# Antibody Fv designs against a bacterial nuclease

Target, a bacterial nuclease: MKKIVLTLLSLLILGTSAAQAETVVFNPNSKIYHKLSCHSAQICKVCIKIDKQEAIKRGGRPCKKCGG

Starting Fv, with heavy (HC) and light (LC) chains each numbered sequentially: VH: QVQLQQSGAELARPGASVKLSCKATGYTSTYDYIQWVKQRPGQGMEWIGAILPGLGYTRYTQKFKGKATLTADKSSSTAFMQLRSLASEDSAVYYCARADNTVLLNEIAYWGQGTTLTVSS VL: QAVVTQESALTTSPGETVTLTCRSSTGIAISKYEVNWVQEKPDHLFTGLIGGTSNRVPGVPARFSGSLIGDKAALTITGAQTEDEAIYFCALEYNLLWVFGGGTKLTVL

Backbone model:
Amino acid sequence: MKKIVLTLLSLLILGTSAAQAETVVFNPNSKIYHKLSCHSAQICKVCIKIDKQEAIKRGGRPCKKCGG
Amino acid sequence: QVQLQQSGAELARPGASVKLSCKATGYTSTYDYIQWVKQRPGQGMEWIGAILPGLGYTRYTQKFKGKATLTADKSSSTAFMQLRSLASEDSAVYYCARADNTVLLNEIAYWGQGTTLTVSS
Amino acid sequence: QAVVTQESALTTSPGETVTLTCRSSTGIAISKYEVNWVQEKPDHLFTGLIGGTSNRVPGVPARFSGSLIGDKAALTITGAQTEDEAIYFCALEYNLLWVFGGGTKLTVL
């Protein structure tokens, strides 16, 4: 019972996994990452959504305006 | 206009591997995710994962970790999905899809025509 | 076990306004998702319609609009046409993971 419920919930990671990974908006050219709500992120044509830890591995630094 | 051309139908035996391709033409960017989706009759649509060709970054649904491997060749604007250890439940139509731009919107705007995979003994 | 629920079928007539809905049972509010709507026509012809909950893909007719209504995402077709007969999927994205709804078959008579 509990194993089946956890398995179904893990298929639905979207619903319960918010605490696991943080998604940021990353400019792969400037190496600046932003919060998803950042205005600069909304207008950045070259930006991508990516895990924050992956952005950091690739030389990412937080946006000074939104704190990343 | 972005177009996605997928490789032709595949027939495979259980236990084999297959590599499906998805070639993008028209305006393309190595910083657009290529999404992969599985559709079986009566089973609906299942997202498999995505690859960002410019960085080689991949994401997978837990179910497909170990089953699917996503790669890309930037020079040919082609993404690939390898499916290993094929079984009958892998018989499906597989689609690739991508955004119409690099902003965080319309991420599955353009779809390939699908590749039918049949796994039979 | 669908965790993204859509109407299984809807019937409308040419010129009518019809609204298709998409609800998450995942415990995350629908406003937290990026909602996409995709049309499937015969012979597995898939076309993106709406992304980012309300942003129409370029080239998609203006009669298609996306919104949030209460706890649901909605695709509204204002002035439905016979060629709008198709299957419509919503797809929800959160933290780079996607889940598709079961699809709504729209009949236009």
């Amino acid at each position: 019972m509990k194993k089946i419920v956890l398995t179904l919930l893990s298929l639905l990671i979207l619903g319960t996994s918010a605490a696991q990974a943080e998604t940021v908006v990353f400019n792969p050219n400037s190496k600046i990452y932003h919060k998803l709500s950042c205005h600069s992120a909304q207008i950045c044509k070259v930006c991508i959504k990516i895990d924050k830890q992956e952005a950091i591995k690739r030389g990412g630094r937080p946006c000074k305006k939104c704190g990343g | 206009q972005v177009q996605l051309q997928q490789s032709g139908a595949e027939l495979a035996r259980p236990g084999a591997s297959v590599k499906l391709s998805c070639k993008a033409t028209g305006y393309t960017s190595t910083y657009d995710y290529i999404q992969w989706v599985k559709q079986r009759p009566g089973q609906g649509m299942e997202w498999i994962g995505a690859i960002l060709p410019g960085l080689g970054y991949t994401r997978y649904t837990q179910k497909f970790k170990g089953k699917a491997t996503l790669t890309a060749d930037k020079s040919s604007s082609t993404a690939f999905m390898q499916l290993r250890s094929l079984a009958s439940e892998d018989s499906a139509v597989y689609y690739c899809a991508r955004a119409d731009n690099t902003v965080l919107l319309n991420e599955i705007a353009y779809w390939g025509q699908g590749t039918t995979l049949t796994v039979s003994s | 076990q669908a965790v993204v629920t859509q109407e299984s079928a809807l019937t409308t007539s040419p010129g009518e306004t019809v609204t298709l809905t998409c609800r998450s049972s995942t415990g995350i509010a629908i406003s937290k998702y990026e909602v996409n709507w995709v049309q499937e026509k015969p012979d597995h012809l898939f076309t993106g319609l709406i992304g980012g909950t309300s942003n129409r893909v370029p080239g998609v007719p203006a009669r298609f609009s996306g919104s949030l209504i209460g706890d649901k995402a909605a695709l509204t077709i204002t002035g439905a046409q016979t060629e709008d007969e198709a299957i419509y999927f919503c797809a929800l994205e959160y933290n780079l993971l996607w889940v598709f709804g079961g699809g709504t078959k729209l009949t236009v008579l």

All structures and all shifts in binding described here were computed, not measured.

## The loops around the target's central strand

It seemed that HC Tyr31→Arg, HC Tyr57→Asp and LC Glu93→His, when placed together in the starting design, were unfavorable to predicted binding. HC Tyr31 in CDR-H1 had rested on target Pro28, HC Tyr57 in CDR-H2 had covered target Ile50 and Glu54, and LC Glu93 in CDR-L3 had formed a salt bridge with target Lys49. The mutant could not be placed reliably on the target. Losing two aromatic rings and a charge pair probably cost it, but no single change could be blamed. The starting design remained the template, the best design so far and the basis for the next mutant.

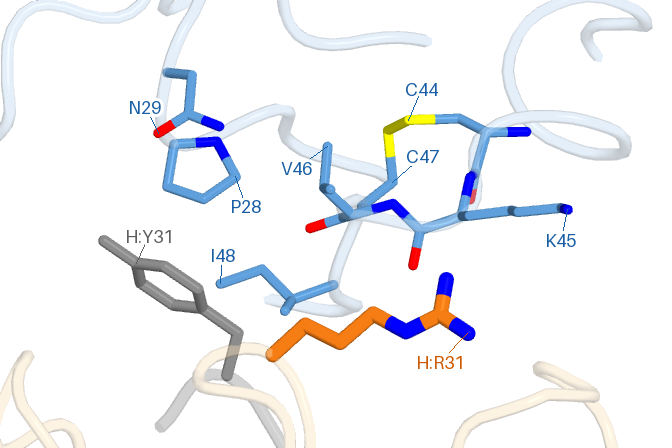
HC Tyr31→Arg overlaid on the earlier pose near target Pro28 and Ile48, with the old side chain in gray, the new one in orange and target residues in blue. Throughout, dashed lines are the polar contacts of just the one model drawn; a bond that most other predictions lack is treated as absent in the text.

Should HC Gly54→Ala, LC Glu34→Pro and LC Leu97→Gln be made, the model indicated, recognition of the target would deteriorate. LC Glu34 in CDR-L1 had only grazed target Lys49, while HC Gly54 in CDR-H2 and LC Leu97 in CDR-L3 had no lasting contact. No dependable pose emerged, and the old contacts offered little explanation, although proline may have distorted the CDR-L1 backbone. The template was kept.

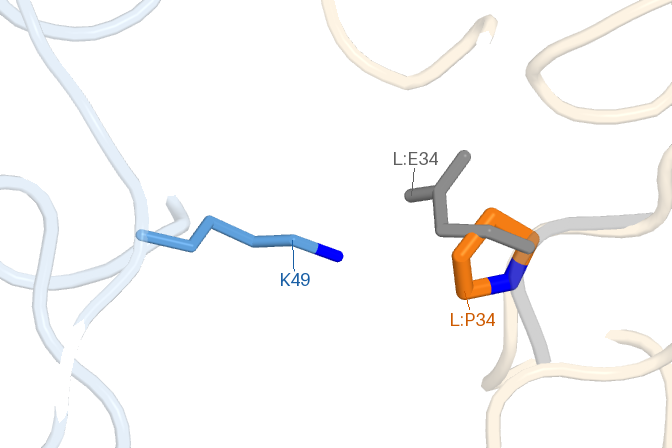
LC Glu34→Pro overlaid on the earlier pose beside target Lys49.

The mutant carrying HC Leu55→Phe, Ala99→Gln, Leu104→Arg and Leu105→Pro was assessed next, and its predicted binding was stronger than the template's. At position 55 in CDR-H2, phenylalanine kept leucine's packing and backbone hydrogen bond with target Arg58 and also reached target Phe26 and Ile50, a greasy patch well suited to a broad ring. The other three changes lay in CDR-H3. HC Arg104 gave up leucine's contacts with target Val25, Ile48 and Lys49, and positions 99 and 105 held no steady contact before or after.

The pose also moved. Target Ile48 traded HC Leu52 for HC Tyr31, target Lys49 traded its salt bridge with HC Glu107 for one with LC Glu34, and LC Asn95 gained a hydrogen bond to the backbone of target Ala21. The new ring was a plausible contributor, but it was not tested alone. All four changes entered the template.

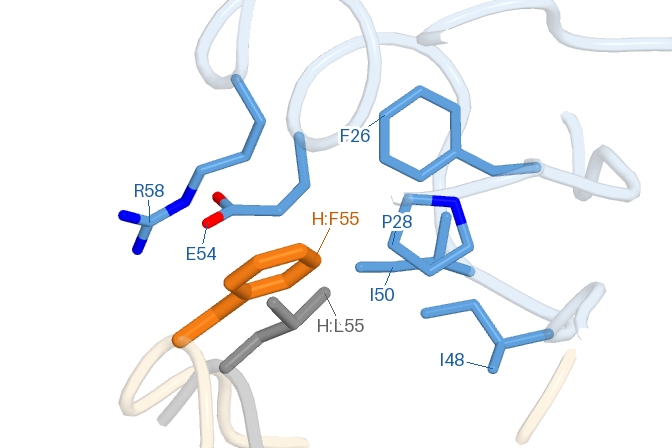
HC Leu55→Phe among target Phe26, Ile48, Ile50 and Arg58.

## CDR-L3 at target Thr23 and Ile50

Against the target, the LC Leu96→Ala mutant was predicted to perform far worse than the template. This CDR-L3 leucine had lain against target Thr23, Lys49 and Ile50, and with alanine the model found no convincing complex. Because the change was made alone, it suggested that the site needed more nonpolar bulk than a methyl group could supply. Leucine stayed.

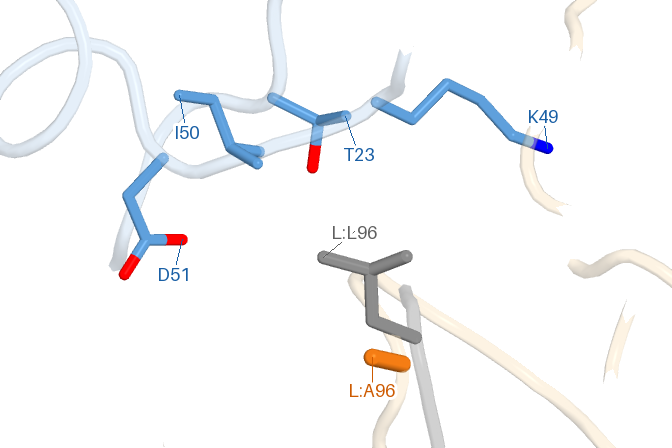
LC Leu96→Ala beside target Thr23, Lys49, Ile50 and Asp51.

The combination of HC Thr102→Glu, LC Glu93→Gln and LC Leu96→Glu sharply reduced predicted affinity. HC Thr102 in CDR-H3 had brushed target Cys44, Lys45 and Cys47. Glutamine at LC 93 removed the charge that had paired with target Lys49, and glutamate at LC 96 put a carboxylate in place of a hydrophobic contact, near target Asp51. The pose was too uncertain to interpret. Given the alanine result, losing the leucine might have been enough, and the template stood.

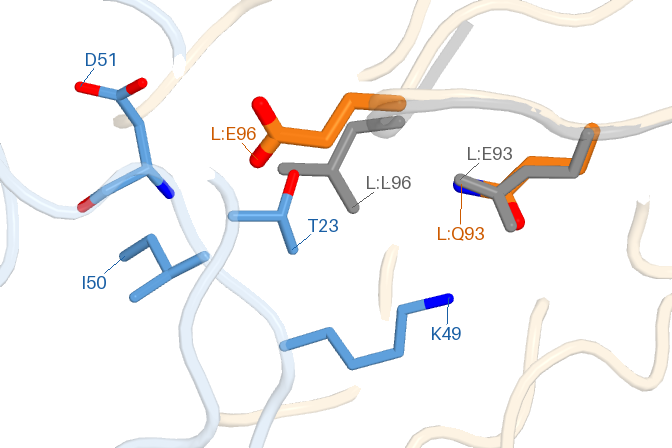
LC Leu96→Glu and LC Glu93→Gln overlaid on the earlier pose near target Thr23, Lys49, Ile50 and Asp51.

It seemed that HC Tyr31→Phe, HC Asn101→Trp and LC Leu96→Arg, introduced together, were highly unfavorable to computed binding. HC Tyr31 had touched target Pro28 and Ile48, and HC Asn101 in CDR-H3 had also leaned on Ile48. Again no trustworthy pose was obtained. Tryptophan may have crowded the interface, and arginine brought a positive charge near target Lys49. Small, acidic and basic residues at LC 96 had now all accompanied large losses, consistent with a need for leucine's hydrophobic shape. None of these changes was kept.

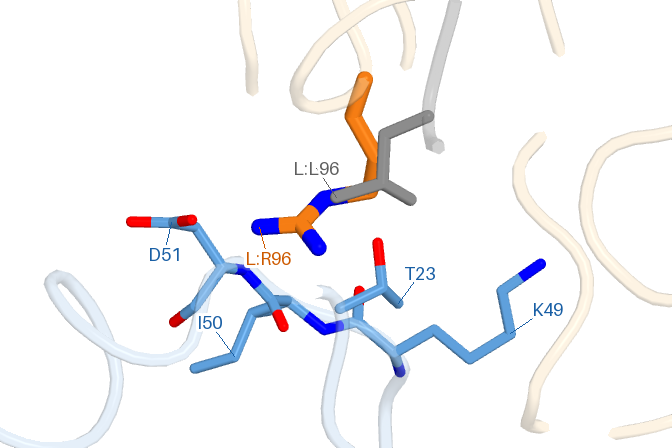
LC Leu96→Arg beside target Thr23, Lys49, Ile50 and Asp51.

## CDR-H3, CDR-H2 and the periphery

Should HC Asn106→Gly be made, recognition of the target was expected to improve. The CDR-H3 asparagine had pressed against target Lys49, whereas glycine made no steady contact. Elsewhere, target Asp51 gained a hydrogen bond from HC Tyr57 and a salt bridge with HC Arg59, while LC Glu34 lost its bridge to Lys49. Removing a side chain and freeing the backbone may have let the Fv settle closer to Asp51. Glycine was carried forward.

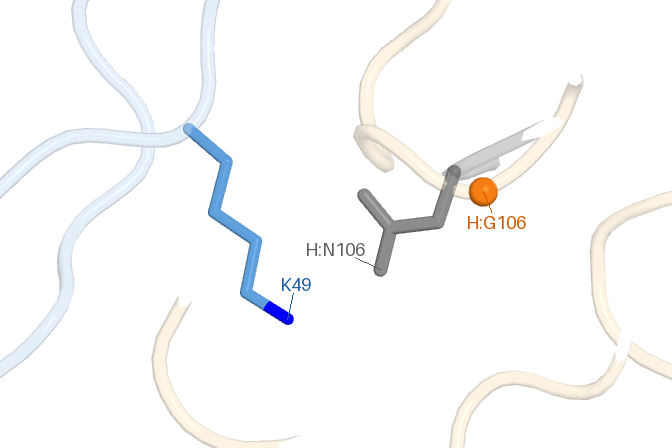
HC Asn106→Gly beside target Lys49.

It was the HC Phe55→Asp mutant that was assessed next, and its modelled binding was much weaker than the template's. The ring had contacted target Phe26, Ile48, Ile50 and Arg58, and aspartate left no credible pose. Although a carboxylate could in principle pair with Arg58, it was probably too short and polar to cover the surrounding nonpolar surface, and target Glu54 was nearby. Phenylalanine was retained.

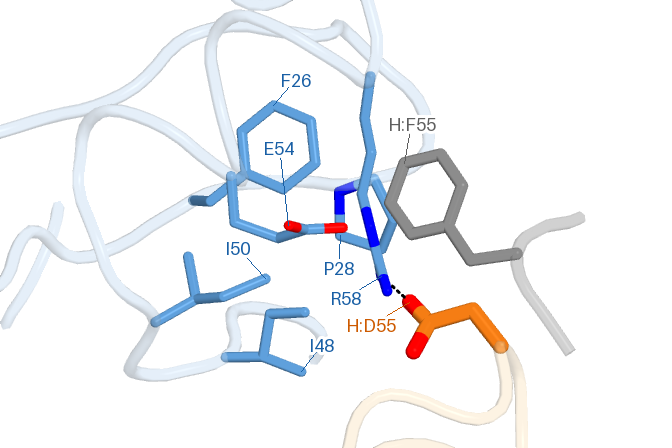
HC Phe55→Asp among target Phe26, Ile48, Ile50, Glu54 and Arg58.

Against the target, the LC Ala29→Ser mutant performed about on par with the template in the prediction. Neither residue at this CDR-L1 position engaged the target. The LC Glu34 bridge to target Lys49 reappeared and LC Leu96 reached target Asp51, but these additions brought no clear benefit, and the change was set aside.

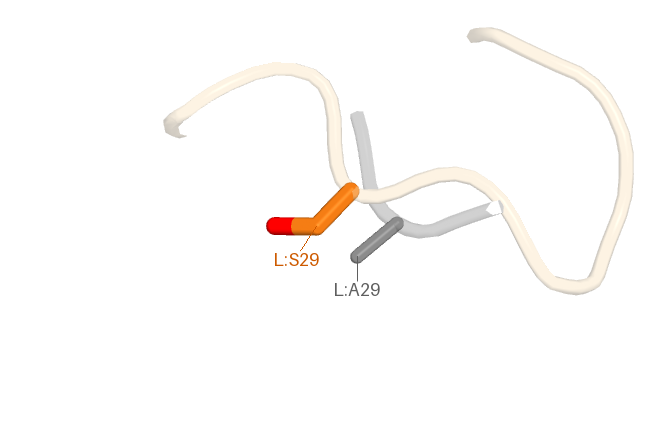
LC Ala29→Ser, with no target residue close enough to be drawn.

The combination of HC Gly54→Ala, LC Thr26→Asp and LC Val35→Ala enhanced predicted affinity. None of these positions, one in CDR-H2 and two in CDR-L1, held a steady target contact before or after. The only contact gained was the LC Glu34 bridge to target Lys49, which had just returned in another mutant without benefit, so the contacts did not explain the improvement. An effect on loop shape was possible. HC Ala54, earlier part of a weaker mutant, was evidently tolerated here, and all three changes joined the template.

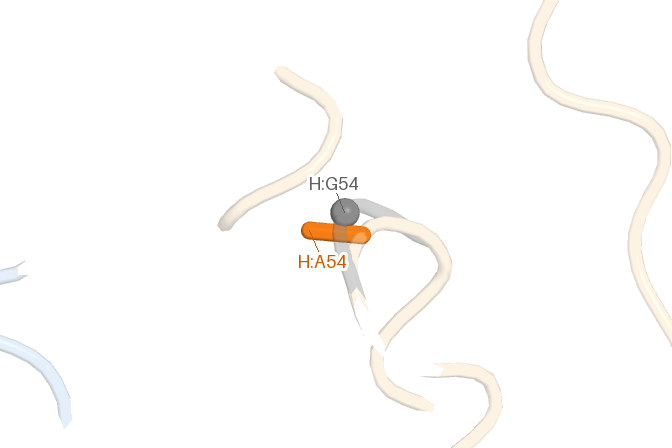
HC Gly54→Ala, with no target residue close enough to be drawn.

## The backbone of target Lys49 and the surface beside it

It seemed that HC Tyr33→Asp, when placed in the template, was strongly unfavorable to predicted binding. The CDR-H1 tyrosine had hydrogen-bonded to the backbone of target Lys49, but aspartate made no lasting contact, presumably because it could not reach as far. The pose shifted and HC Asn101 picked up a hydrogen bond to the same residue's backbone, without making up the loss. The ring may therefore have mattered for positioning as well. Tyrosine stayed.

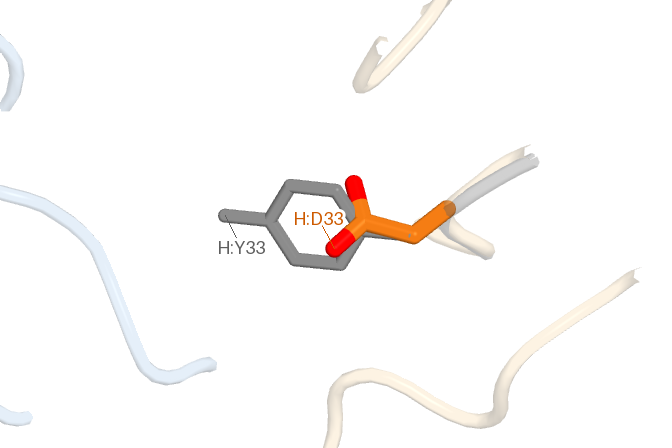
HC Tyr33→Asp with the old binder overlaid on the new pose and no target residue close enough to be drawn.

Should HC Phe55→Leu, HC Arg104→Pro, LC Asp26→Thr and LC Glu34→Ser be made, predicted recognition would deteriorate greatly. HC Leu55 kept both interactions with target Arg58 but no longer reached target Phe26 or Ile50. LC Ser34 lost the bridge to target Lys49, and HC Tyr57 came away from target Asp51. HC Pro104 merely skimmed target Gln42, and LC 26 remained out of contact. New packing by HC Asn101 on target Ile48, and by HC Val103 on target Val25 and Ala41, did not compensate. The result fitted a preference for a ring at HC 55 without isolating it, and the template was unchanged.

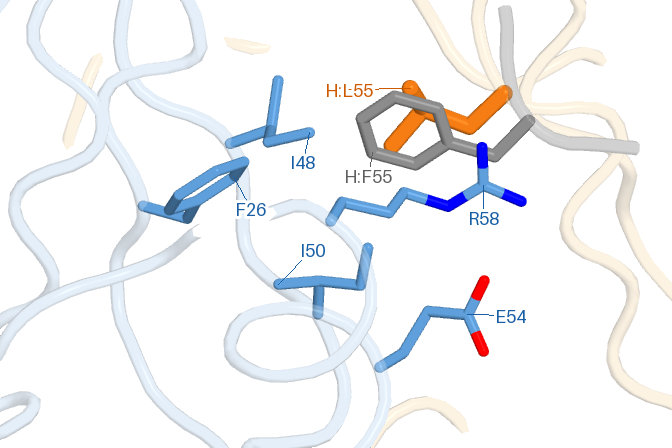
HC Phe55→Leu among target Phe26, Ile48, Ile50, Glu54 and Arg58.

The LC Ala29→Ser mutant was assessed again, now in the current template, and its computed binding was roughly equal to that template's. Serine, like alanine, stayed clear of the target, and this time no other contact changed. The position appeared indifferent to this small swap, and alanine remained.

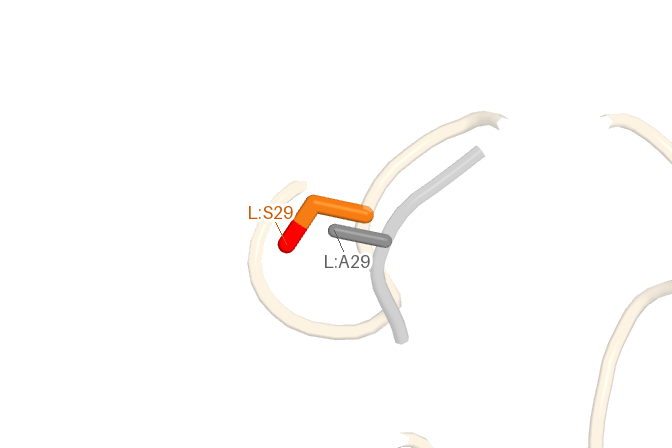
LC Ala29→Ser, with no target residue near enough to appear.

Against the target, the mutant combining HC Tyr33→Asp, Leu52→Tyr, Phe55→Arg and Arg59→Gln was predicted to perform far worse than the template. In CDR-H2, HC Leu52 had lightly touched target Ile48 and Ile50, and HC Arg59 had grazed target Asp51. The mutant, which yielded no reliable pose, also gave up the tyrosine that bonded to target Lys49 and replaced the ring beside target Arg58 with a like charge. Since HC Asp33 alone had caused a large loss, little could be concluded about the other changes. All were dropped.

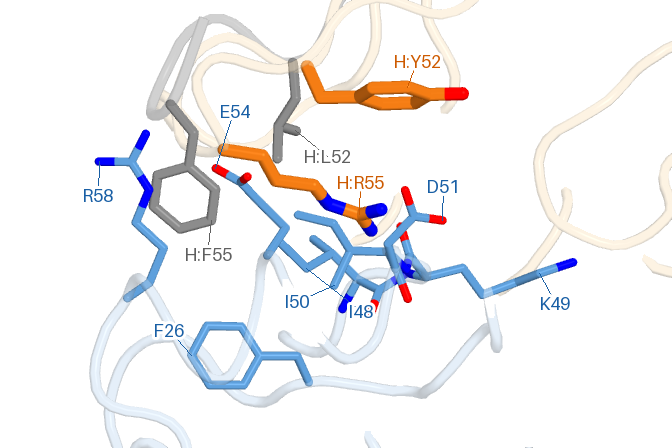
HC Phe55→Arg and HC Leu52→Tyr overlaid on the earlier pose near target Phe26, Ile48, Ile50 and Arg58.

## The third CDRs and the acidic edge

The combination of HC Asp100→Pro, HC Ile108→Leu and LC Asn95→Ser raised predicted affinity. The two CDR-H3 positions had no steady target contact in either form, and serine in CDR-L3 preserved asparagine's hydrogen bond to target Thr23. The pose moved, however. HC Asn101 now lay against target Ile48 and bonded to the backbone of target Lys49, and HC Val103 met target Val25. LC Glu34 and LC Glu93 both lost their salt bridges to Lys49. Proline may have stiffened CDR-H3 in a shape that fitted the strand, though no change was tested separately. This mutant became the template.

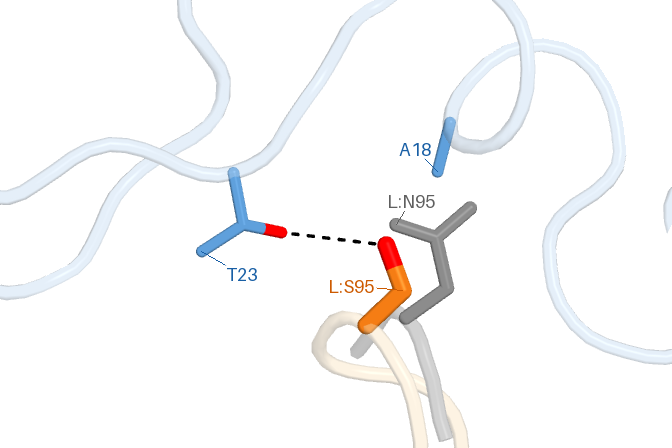
LC Asn95→Ser near target Ala18 and Thr23, with the old binder overlaid on the new pose.

It seemed that HC Tyr57→Asp, made on its own, was unfavorable to predicted binding. Tyrosine had spanned target Ile50, Asp51 and Glu54. Aspartate touched only Glu54, placing two negative charges close together, and HC Val103 lost its contact with target Val25. Lost coverage and repulsion were the likely causes, and may also have affected the first mutant, which shared this change. Tyrosine was kept.

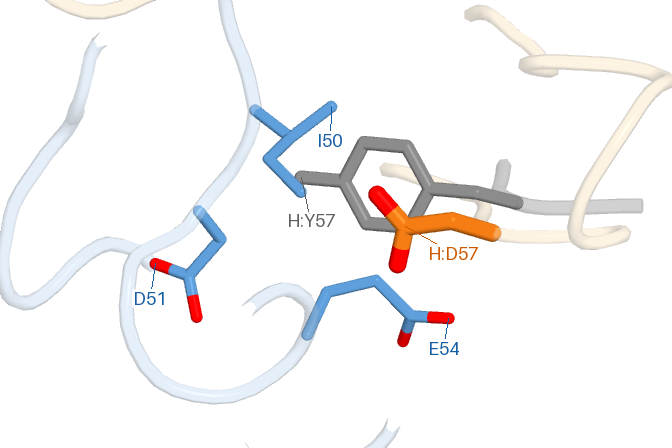
HC Tyr57→Asp beside target Ile50, Asp51 and Glu54.

## The resulting interface

The best design overall was the template produced by HC Asp100→Pro, HC Ile108→Leu and LC Asn95→Ser. It also carried HC Ala54, Phe55, Gln99, Arg104, Pro105 and Gly106, and LC Asp26 and Ala35. Its predicted binding was far better than the starting design's, and its interface was modelled with confidence.

Its sequence: VH: QVQLQQSGAELARPGASVKLSCKATGYTSTYDYIQWVKQRPGQGMEWIGAILPAFGYTRYTQKFKGKATLTADKSSSTAFMQLRSLASEDSAVYYCARQPNTVRPGELAYWGQGTTLTVSS VL: QAVVTQESALTTSPGETVTLTCRSSDGIAISKYEANWVQEKPDHLFTGLIGGTSNRVPGVPARFSGSLIGDKAALTITGAQTEDEAIYFCALEYSLLWVFGGGTKLTVL

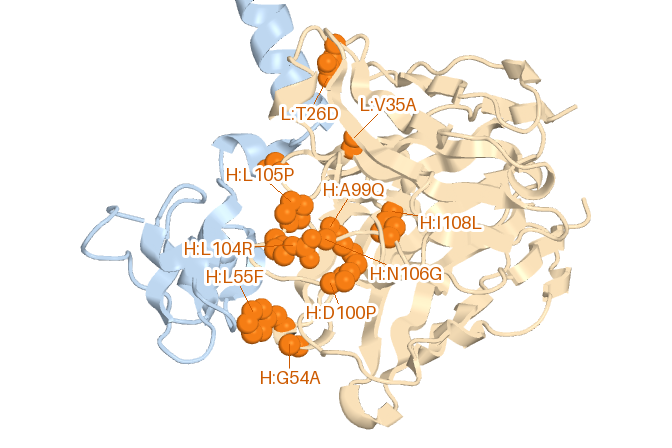
The whole final complex, with the target in pale blue, the binder in pale orange and side chains that differ from the start as orange spheres.

The predictions favored nonpolar coverage of the target's Ile48–Asp51 strand and its neighbors. Single changes supported an aromatic ring at HC 55 for target Phe26, Ile50 and Arg58, tyrosine at HC 57 for target Ile50, Asp51 and Glu54, and leucine at LC 96 for target Thr23 and Ile50. They also supported tyrosine at HC 33, long enough to bond to the backbone of target Lys49, and glycine over asparagine at HC 106.

Less directly tested contacts completed the site. HC Tyr31 covered target Pro28 and Ile48, HC Leu52 covered target Ile50, and the small polar LC Ser95 bonded to target Thr23. HC Asn101 and Val103 lay on target Ile48 and Val25, respectively, and both hydrogen-bonded to target Lys49, whereas salt bridges to that lysine proved dispensable in the best model. The predictions argued against shrinking or charging the main packing residues, particularly with aspartate at HC 33, 55 or 57, or with alanine at LC 96.